Target, arsenate reductase from Pseudonocardia: MGSGCDDPYVDDVTIWHNPRCSKSRGALQLLTEAGVTPTVVRYLETPPTRVELEDVLRKLGTDDPRAIIRTGEKAYRERGLAEADRDTLLDALVEEPSLIERPIVQAGDRAVVGRPPEKVRELLD

Starting antibody Fv (each chain numbered sequentially; H: heavy, L: light, target residues unprefixed): VH: EVQLVQSGAEVKKPGASVKVSCKASGYSLTYSIFHWVRQAPGQGLEWIGGIVFSSGRTVYRRKFQGRVTMTADTSTSTVYMELSSLRSEDTAVYYCARYDVLERDYVWGQGTLVTVSS VL: DVQVTQSPSSLSASVGDRVTITCRSSQSLLRSSGENALSWYLHKPGKAPQLLIYEASKRASGVPDRFSGSGSGTDFTLTISSLQPEDFATYYCMQDLSMPLTFGQGTKVEIK

Predicted starting complex, target first:
């Protein structure tokens, strides 16, 4: 079932949003244009928990935290995360939410990283 | 702060149409969804429909489907609701309300009295 | 469509009374975020509806602390701890989990 809001299994949409990021703003705009009213989580102000991060990875269909890490960040290099194991990566995301790639958009049991922003349309099918 | 100013009161005859405007001032309307809600005398609040400001996408309550048209004019930051084939039971105060998807808050207009009488 | 039903339809009370109003939804209003898509409004004739409580329990800016909201899922309560003269009005719950937005039928709070 990829139908979105009119589906009898109505999916609750959440976006992990950074207002200063053009891709995050673009994703929110595309959701709005489609008539979707997501829960907007400003994850830099309300950091996700370890459980929430693991849930996102599951919805993305991966167990690799690097799928949601901004590997170009200074903190990624300074913490030595290129060689880190999964637990270390997840701990780093909890401690340093600026490492989280944005936007992350979740709908039901699915998620996308909105880069490019148009990927959010995959959740609206 | 966002403010919504609605057009003035209207008196209409049965079978006519009315078009109420709702002008927004203040902030960007990129993430705005406008809702129209009415209250007939002695009745509760009733949602009529909504319009996504940026795309013009609309959703109407089934009861009003076919009689209501909502439009948005991005150049003037104004939304409109037109209700046709008016009946006496359409006498009500009509409110616009703006929902901001980013801020997740509602701002309400002052209301527009529409009176339908012979 | 999600329906919400208020109780009671009306009540008579005196200044200083504690007032409770309930709202029941035909389906859960709890989002996966942990927030409930339920608001409470105060409405007086000739005025715009005034938001009192959003997300079931959060007071809107400028709303006195005598107003509180509680509940989750399908059952919600608005409480006015000590009724004031300006509180005689009609109160509505509203769900905004999905369109159509739906309101309770209203609770008119009248002077005894």
């Amino acid at each position: 079932m990829g139908s979105g809001c009119d589906d009898p299994y109505v999916d609750d949409v959440t976006i992990w949003h950074n207002p200063r990021c053009s891709k995050s703003r673009g994703a929110l705009q595309l959701l709005t244009e489609a008539g979707v009213t997501p829960t907007v989580v400003r994850y830099l102000e309300t950091p996700p928990t370890r459980v929430e991060l693991e849930d996102v990875l599951r919805k993305l269909g991966t167990d690799d935290p690097r799928a949601i890490i901004r590997t170009g960040e200074k903190a990624y290099r300074e913490r030595g995360l290129a060689e880190a194991d999964r637990d270390t990566l997840l701990d780093a995301l909890v401690e340093e939410p600026s490492l989280i790639e944005r936007p992350i958009v979740q709908a039901g049991d699915r998620a996308v990283v909105g880069r490019p922003p148009e990927k959010v349309r995959e959740l609206l099918d | 702060e966002v403010q919504l100013v609605q057009s003035g009161a209207e008196v209409k005859k049965p079978g006519a149409s009315v078009k109420v405007s709702c002008k927004a001032s203040g902030y960007s309307l990129t993430y705005s969804i406008f809702h129209w809600v009415r209250q007939a005398p002695g009745q509760g609040l009733e949602w009529i429909g909504g319009i996504v400001f940026s795309s013009g996408r609309t959703v109407y309550r089934r009861k009003f489907q076919g009689r209501v048209t909502m439009t948005a004019d991005t150049s003037t930051s104004t939304v409109y609701m037109e209700l046709s084939s008016l009946r006496s039971e359409d006498t009500a105060v009509y409110y616009c309300a703006r929902y901001d998807v980013l801020e997740r808050d509602y701002v309400w207009g002052q209301g527009t009295l529409v009176t339908v009488s012979s | 469509d999600v329906q919400v039903t208020q109780s009671p339809s009306s009540l008579s009370a005196s200044v200083g009374d504690r007032v409770t109003i309930t709202c029941r939804s035909s389906q859960s209003l709890l989002r996966s975020s942990g927030e409930n898509a339920l608001s409470w409004y105060l409405h007086k004739p000739g005025k715009a509806p005034q938001l009192l409580i959003y997300e079931a329990s959060k007071r809107a800016s400028g709303v006195p602390d005598r107003f509180s909201g509680s509940g989750s899922g399908t059952d919600f309560t608005l409480t006015i701890s000590s009724l004031q003269p300006e509180d005689f009005a009609t109160y509505y719950c509203m769900q905004d989990l999905s369109m159509p937005l739906t309101f309770g039928q209203g609770t008119k709070v009248e002077i005894k």

All structures and effects on binding described here are computed predictions, not measurements.

## Candidate 1

H:Ser54Thr changes a residue that grazes Glu33, and L:Ser98Gly one with no stable target contact. The modelled interface improves, and this candidate becomes the parent for further substitutions. H:Thr54 still grazes Glu33, while L:Gly98 just reaches Thr37. Glycine may let its loop settle closer, but these faint contacts do not explain the gain.

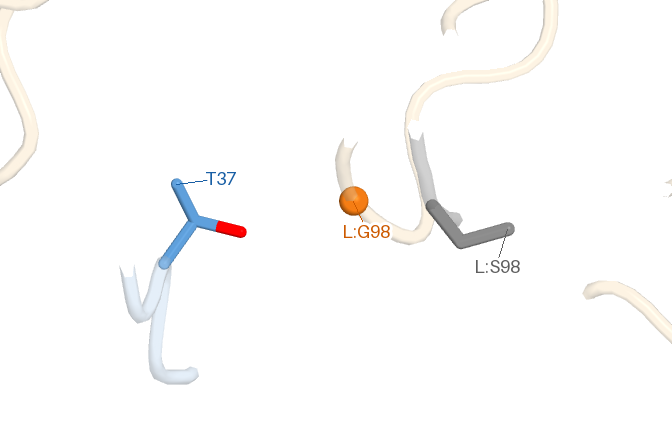
L:Ser98Gly near Thr37, with the old side chain gray, the new residue orange and the target blue. The close-ups each come from a single predicted structure, whose polar contacts are dashed; the text goes by what most predictions agree on, which may be fewer bonds.

## Candidate 2

H:Tyr31Trp replaces a ring that lies against Leu28 and Gln29 and hydrogen-bonds to the Arg25 backbone. H:Val101Leu lengthens a side chain resting on Thr32, Thr37 and Pro38. The pair is expected to reduce affinity sharply and is dropped. Both residues keep their packing partners and H:Trp31 adds Thr32, but the binder shifts, losing the Arg25 bond and another between H:Ser55 and the Glu33 backbone. The added bulk probably fits poorly.

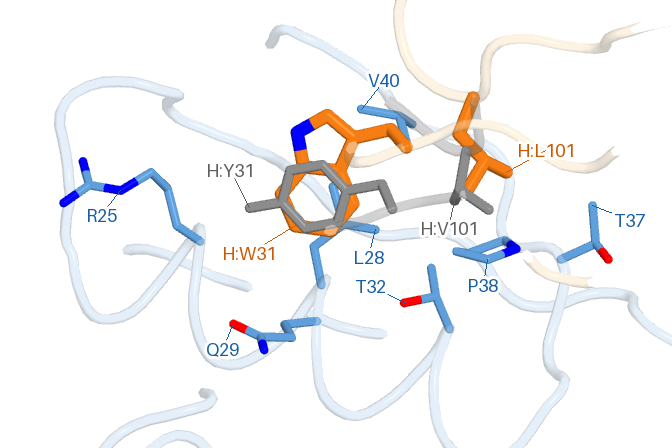
H:Tyr31Trp and H:Val101Leu beside Leu28, Gln29, Thr32, Thr37 and Pro38.

## Candidate 3

H:Tyr31Leu removes the ring that bonds to Arg25, and H:Leu102Phe enlarges a residue touching Leu28. Together they are predicted to be harmless but bring no gain, so the parent stays. H:Leu31 contacts Leu28, Gln29 and Thr32, while H:Phe102 spreads across His17, Pro19, Leu28, Val40 and Arg42. This broader packing may offset the loss of the Arg25 bond and of the contact between H:Thr30 and Gln29.

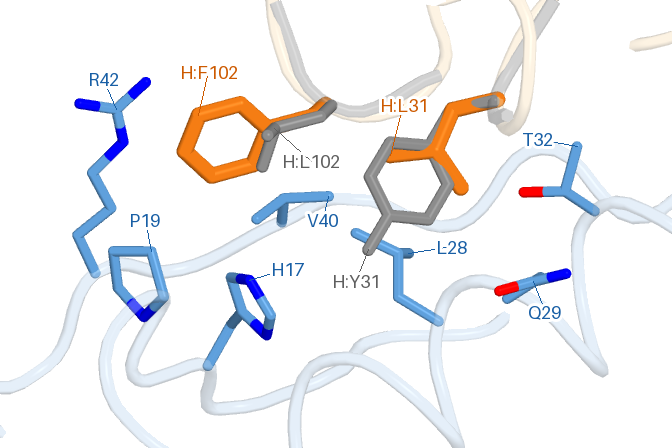
H:Tyr31Leu and H:Leu102Phe among His17, Leu28, Gln29, Val40 and Arg42.

## Candidate 4

L:Arg31Lys exchanges a residue that brushes Asp12, Thr37 and Thr39. The modelled interface is about as good as before, and arginine is retained. Lysine still brushes Asp12 and Thr39, suggesting that either positive side chain serves at this loose contact.

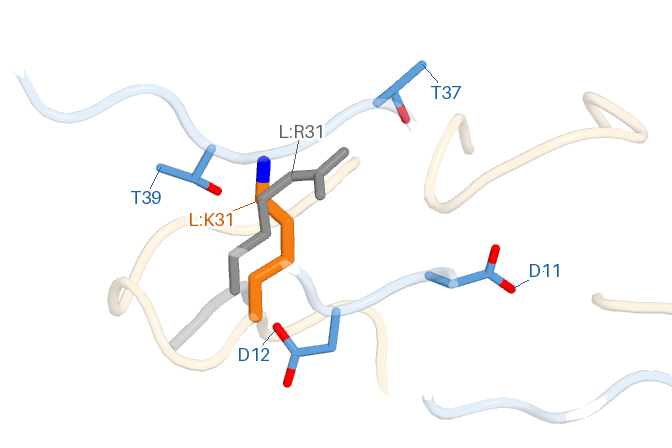
L:Arg31Lys near Asp11, Asp12, Thr37 and Thr39.

## Candidate 5

H:Tyr31Phe deletes only the hydroxyl from the residue bonded to the Arg25 backbone. The substitution is predicted to be harmful and is not kept. The ring still lies against Leu28 and Gln29, so the likely cost is the missing hydrogen bond, here with no new packing to compensate.

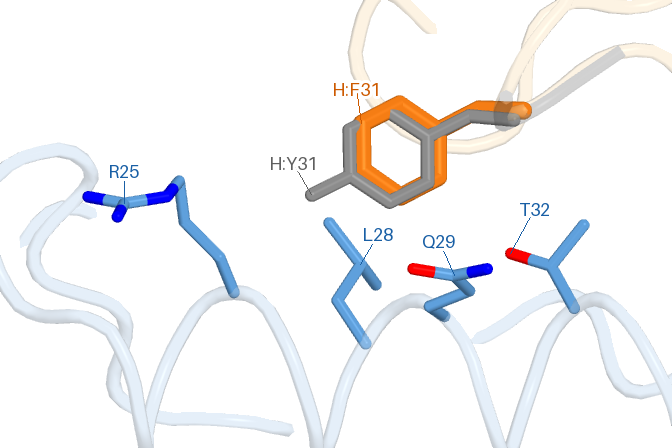
H:Tyr31Phe beside Arg25, Leu28, Gln29 and Thr32.

## Candidate 6

H:Tyr99Ile, L:Ser32Ala and L:Leu97Ile come together. In the parent, H:Tyr99 rests on Thr37, L:Leu97 grazes it, and L:Ser32 hydrogen-bonds to Asp12 through both backbone and side chain. The modelled interface deteriorates severely, and the parent stands. The binder cannot be placed reliably, so its new contacts are unknown. Losing the serine hydroxyl or the aromatic cover over Thr37 could contribute.

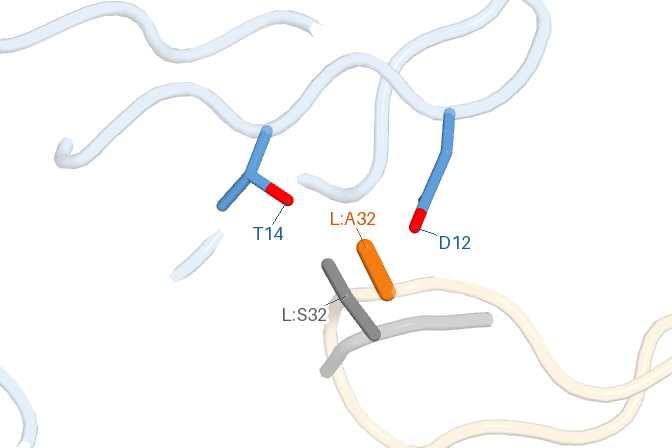
L:Ser32Ala overlaid on the parent's pose, near Asp12 and Thr14.

## Candidate 7

H:Val101Phe puts a ring where valine meets Thr32, Thr37 and Pro38, and L:Arg31Ser shortens a residue skimming Asp12, Thr37 and Thr39. This combination is expected to reduce affinity greatly and is discarded. No dependable binding arrangement emerges. As in candidate 2, crowding at H:101 is plausible, although neither candidate isolates it.

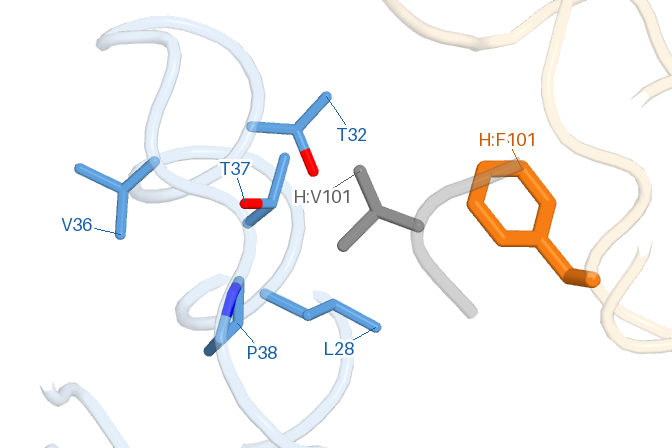
H:Val101Phe overlaid on the parent's pose, among Leu28, Thr32, Val36, Thr37 and Pro38.

## Candidate 8

H:Tyr31Phe again removes the hydroxyl that reaches Arg25, now alongside H:Asp100Asn and H:Tyr106Leu at positions without lasting target contact. The set is predicted to be very harmful and is not adopted. H:Phe31 keeps Leu28 and Gln29, but the binder moves: H:Arg104 gains a hydrogen bond to Thr39, while H:Ser55 loses its bond to Glu33. The penalty exceeds that of H:Tyr31Phe alone, so H:Asp100, H:Tyr106 or both may help shape CDR-H3.

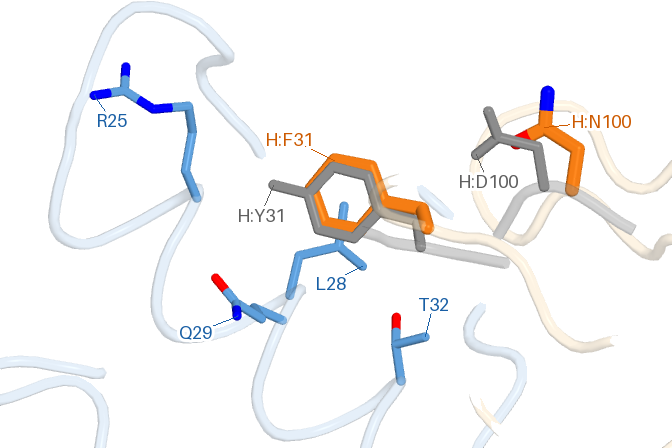
H:Tyr31Phe and H:Asp100Asn, with Arg25, Leu28, Gln29 and Thr32.

## Candidate 9

L:Pro100Arg replaces a CDR-L3 residue that makes no consistent contact with the target. It is expected to enhance affinity and is carried into the parent. The arginine lies against Asp7 and forms a salt bridge with it, although H:Val101 loses contact with Thr37. A long, positive side chain apparently reaches an acidic loop that proline could not.

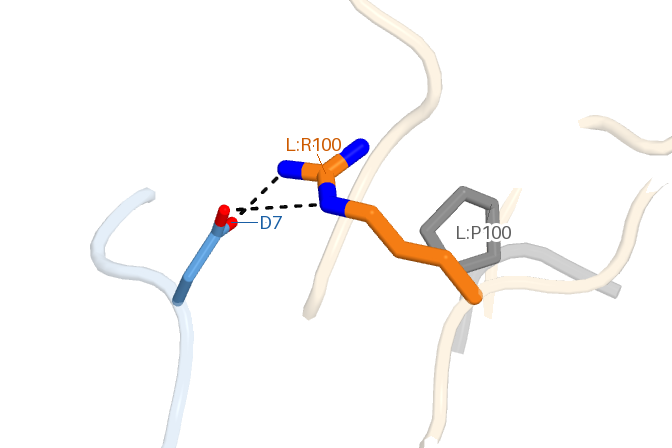
L:Pro100Arg beside Asp7.

## Candidate 10

H:Leu29Phe alters a residue without stable target contact, L:Gly98Ile one that grazes Val10 and Thr37, and L:Arg100Trp the partner of Asp7. The modelled interface deteriorates, leaving the parent in place. L:Ile98 now touches Asp11, but neither H:Phe29 nor L:Trp100 engages the target. The lost salt bridge is the likeliest cause, though the other substitutions may contribute.

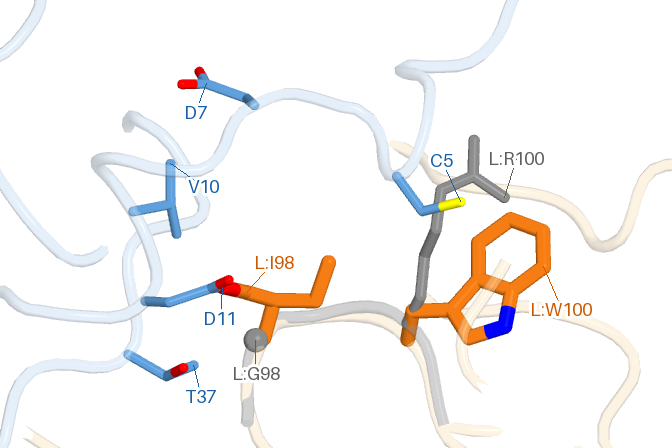
L:Gly98Ile and L:Arg100Trp near Asp7, Val10, Asp11 and Thr37.

## Candidate 11

L:Ser32Arg replaces the serine bonded twice to Asp12, and L:Glu35His a residue skimming Thr39. Expected affinity is essentially unchanged, and neither is kept. L:Arg32 preserves the backbone bond to Asp12 and trades the side-chain bond for one to the Gly108 backbone. It also approaches Lys59, whose like charge may cancel any benefit.

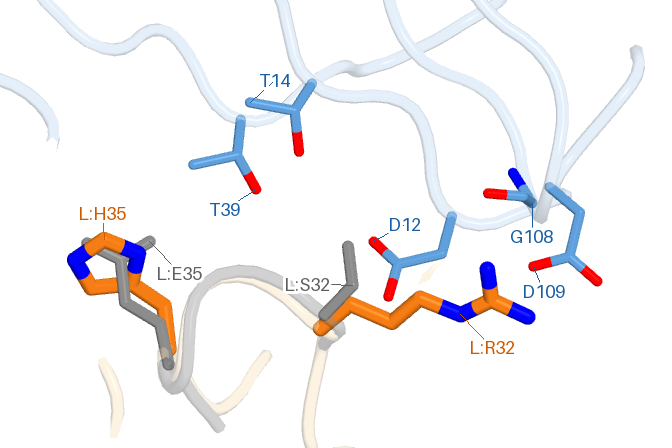
L:Ser32Arg and L:Glu35His near Asp12, Thr39 and Gly108.

## Candidate 12

This candidate combines H:Ser32Ala, H:Arg57Lys and L:Asp96Pro. H:Ser32 grazes Thr32, H:Arg57 touches Pro8 and Ala34 and bonds to the latter's backbone, and L:Asp96 has no persistent contact. The trio is predicted to be helpful and gives the new parent. H:Lys57 keeps the Ala34 interactions but leaves Pro8, and the other two positions gain no contacts. Elsewhere, H:Ile33 meets Gly35, H:Val101 regains Thr37, and L:Arg31 bonds to the Asp11 backbone. Proline may help by stiffening CDR-L3 or removing a negative charge near an acidic patch, but no single substitution can be credited.

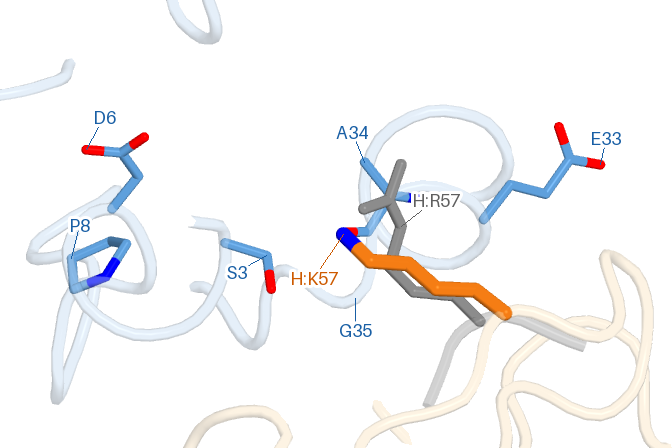
H:Arg57Lys near Pro8, Glu33, Ala34 and Gly35.

## Candidate 13

H:Val52Leu enlarges a residue seated on Thr32 and Glu33, while L:Leu97Ser removes hydrophobic cover from Val10 and Thr37. The modelled interface deteriorates drastically, and both are dropped. The binder has no reliable placement, possibly because of crowding against the target helix, lost packing under CDR-L3, or both.

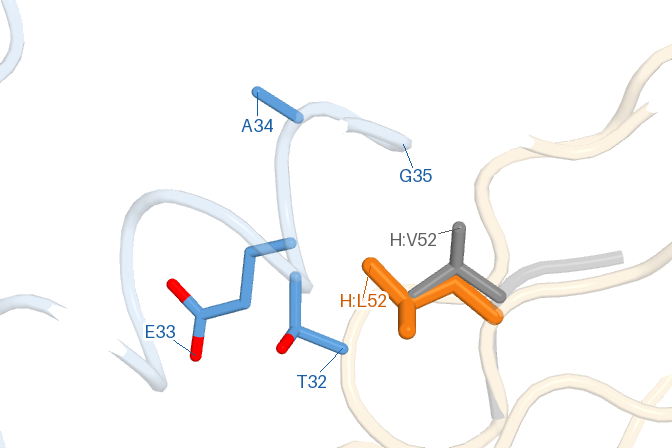
H:Val52Leu overlaid on the parent's pose, beside Thr32, Glu33, Ala34 and Gly35.

## Candidate 14

H:Ile33Leu reshapes the contact with Gly35, H:Thr54Val alters a residue grazing Glu33, and H:Ser55Arg replaces the serine bonded to the Glu33 backbone. These substitutions are expected to reduce affinity steeply, so the parent remains. The complex is too uncertain to assign contacts. Despite its complementary charge, arginine may be too large where serine approaches the backbone closely, though it is not tested alone.

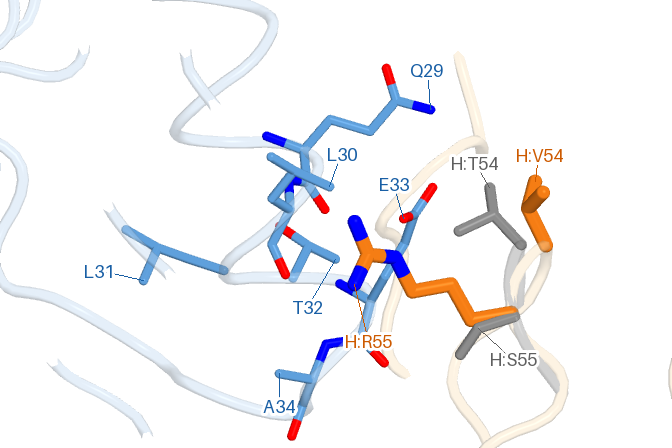
H:Thr54Val and H:Ser55Arg overlaid on the parent's pose, along Gln29 to Ala34.

## Candidate 15

L:Ser32Thr, L:Glu35Thr and L:Arg100Tyr change residues that respectively bond to Asp12, skim Thr39 and pair with Asp7. The combination is predicted to be harmful and is set aside. L:Thr32 keeps both Asp12 bonds and L:Thr35 still skims Thr39, but L:Tyr100 only brushes Cys5. As in candidate 10, the missing salt bridge is the probable cause.

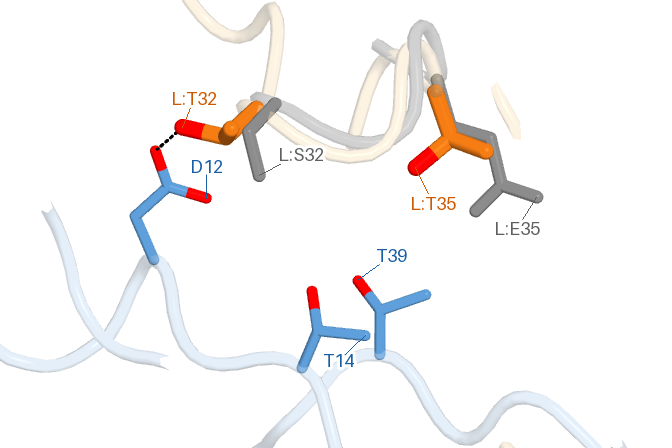
L:Ser32Thr and L:Glu35Thr near Asp12, Thr14 and Thr39.

## Final design

The best design overall is candidate 12: VH: EVQLVQSGAEVKKPGASVKVSCKASGYSLTYAIFHWVRQAPGQGLEWIGGIVFTSGKTVYRRKFQGRVTMTADTSTSTVYMELSSLRSEDTAVYYCARYDVLERDYVWGQGTLVTVSS VL: DVQVTQSPSSLSASVGDRVTITCRSSQSLLRSSGENALSWYLHKPGKAPQLLIYEASKRASGVPDRFSGSGSGTDFTLTISSLQPEDFATYYCMQPLGMRLTFGQGTKVEIK

It carries H:Ser32Ala, H:Ser54Thr, H:Arg57Lys, L:Asp96Pro, L:Ser98Gly and L:Pro100Arg. Its modelled interface improves greatly on the start and is predicted with confidence. In the final model, L:Arg31 forms a salt bridge with Asp12, and the L:Gly98 backbone bonds to Thr37. H:Tyr31 keeps its packing but shows no bond to Arg25, which makes the role of that bond less certain.

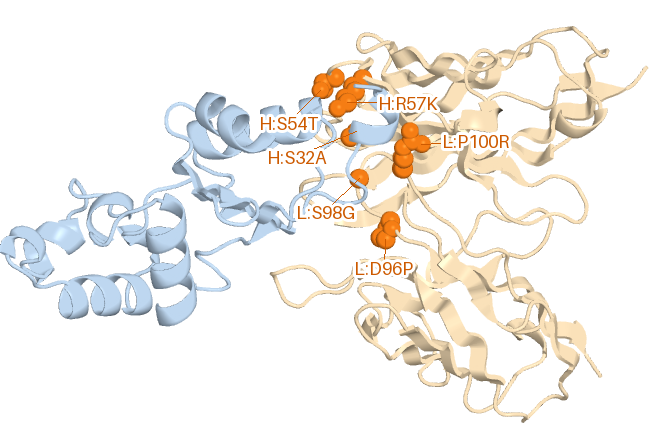
The final complex, with the target pale blue, the binder pale orange and side chains that differ from the start as orange spheres.

## What the target wants

The predictions favor positive and hydrogen-bonding groups facing the target's acidic loop. The clearest case is arginine at L:100 for Asp7, the only gain traced to a single substitution. Asp12 is served by a positive residue at L:31 and a small hydroxyl residue at L:32, although a candidate with arginine there holds level.

Along the target helix and the following loop, they favor tyrosine at H:31, compact valines at H:52 and H:101, and backbone hydrogen bonds from serine at H:55 and lysine or arginine at H:57. H:Tyr99 and L:Leu97 cover Thr37, and the untested H:Glu103 pairs with Arg42.

They disfavor phenylalanine at H:31. On the weaker evidence of combined substitutions, they also argue against aromatic residues at L:100, extra bulk at H:52, H:55 or H:101, stripping the packing around Thr37, and altering CDR-H3 residues merely because they do not touch the target.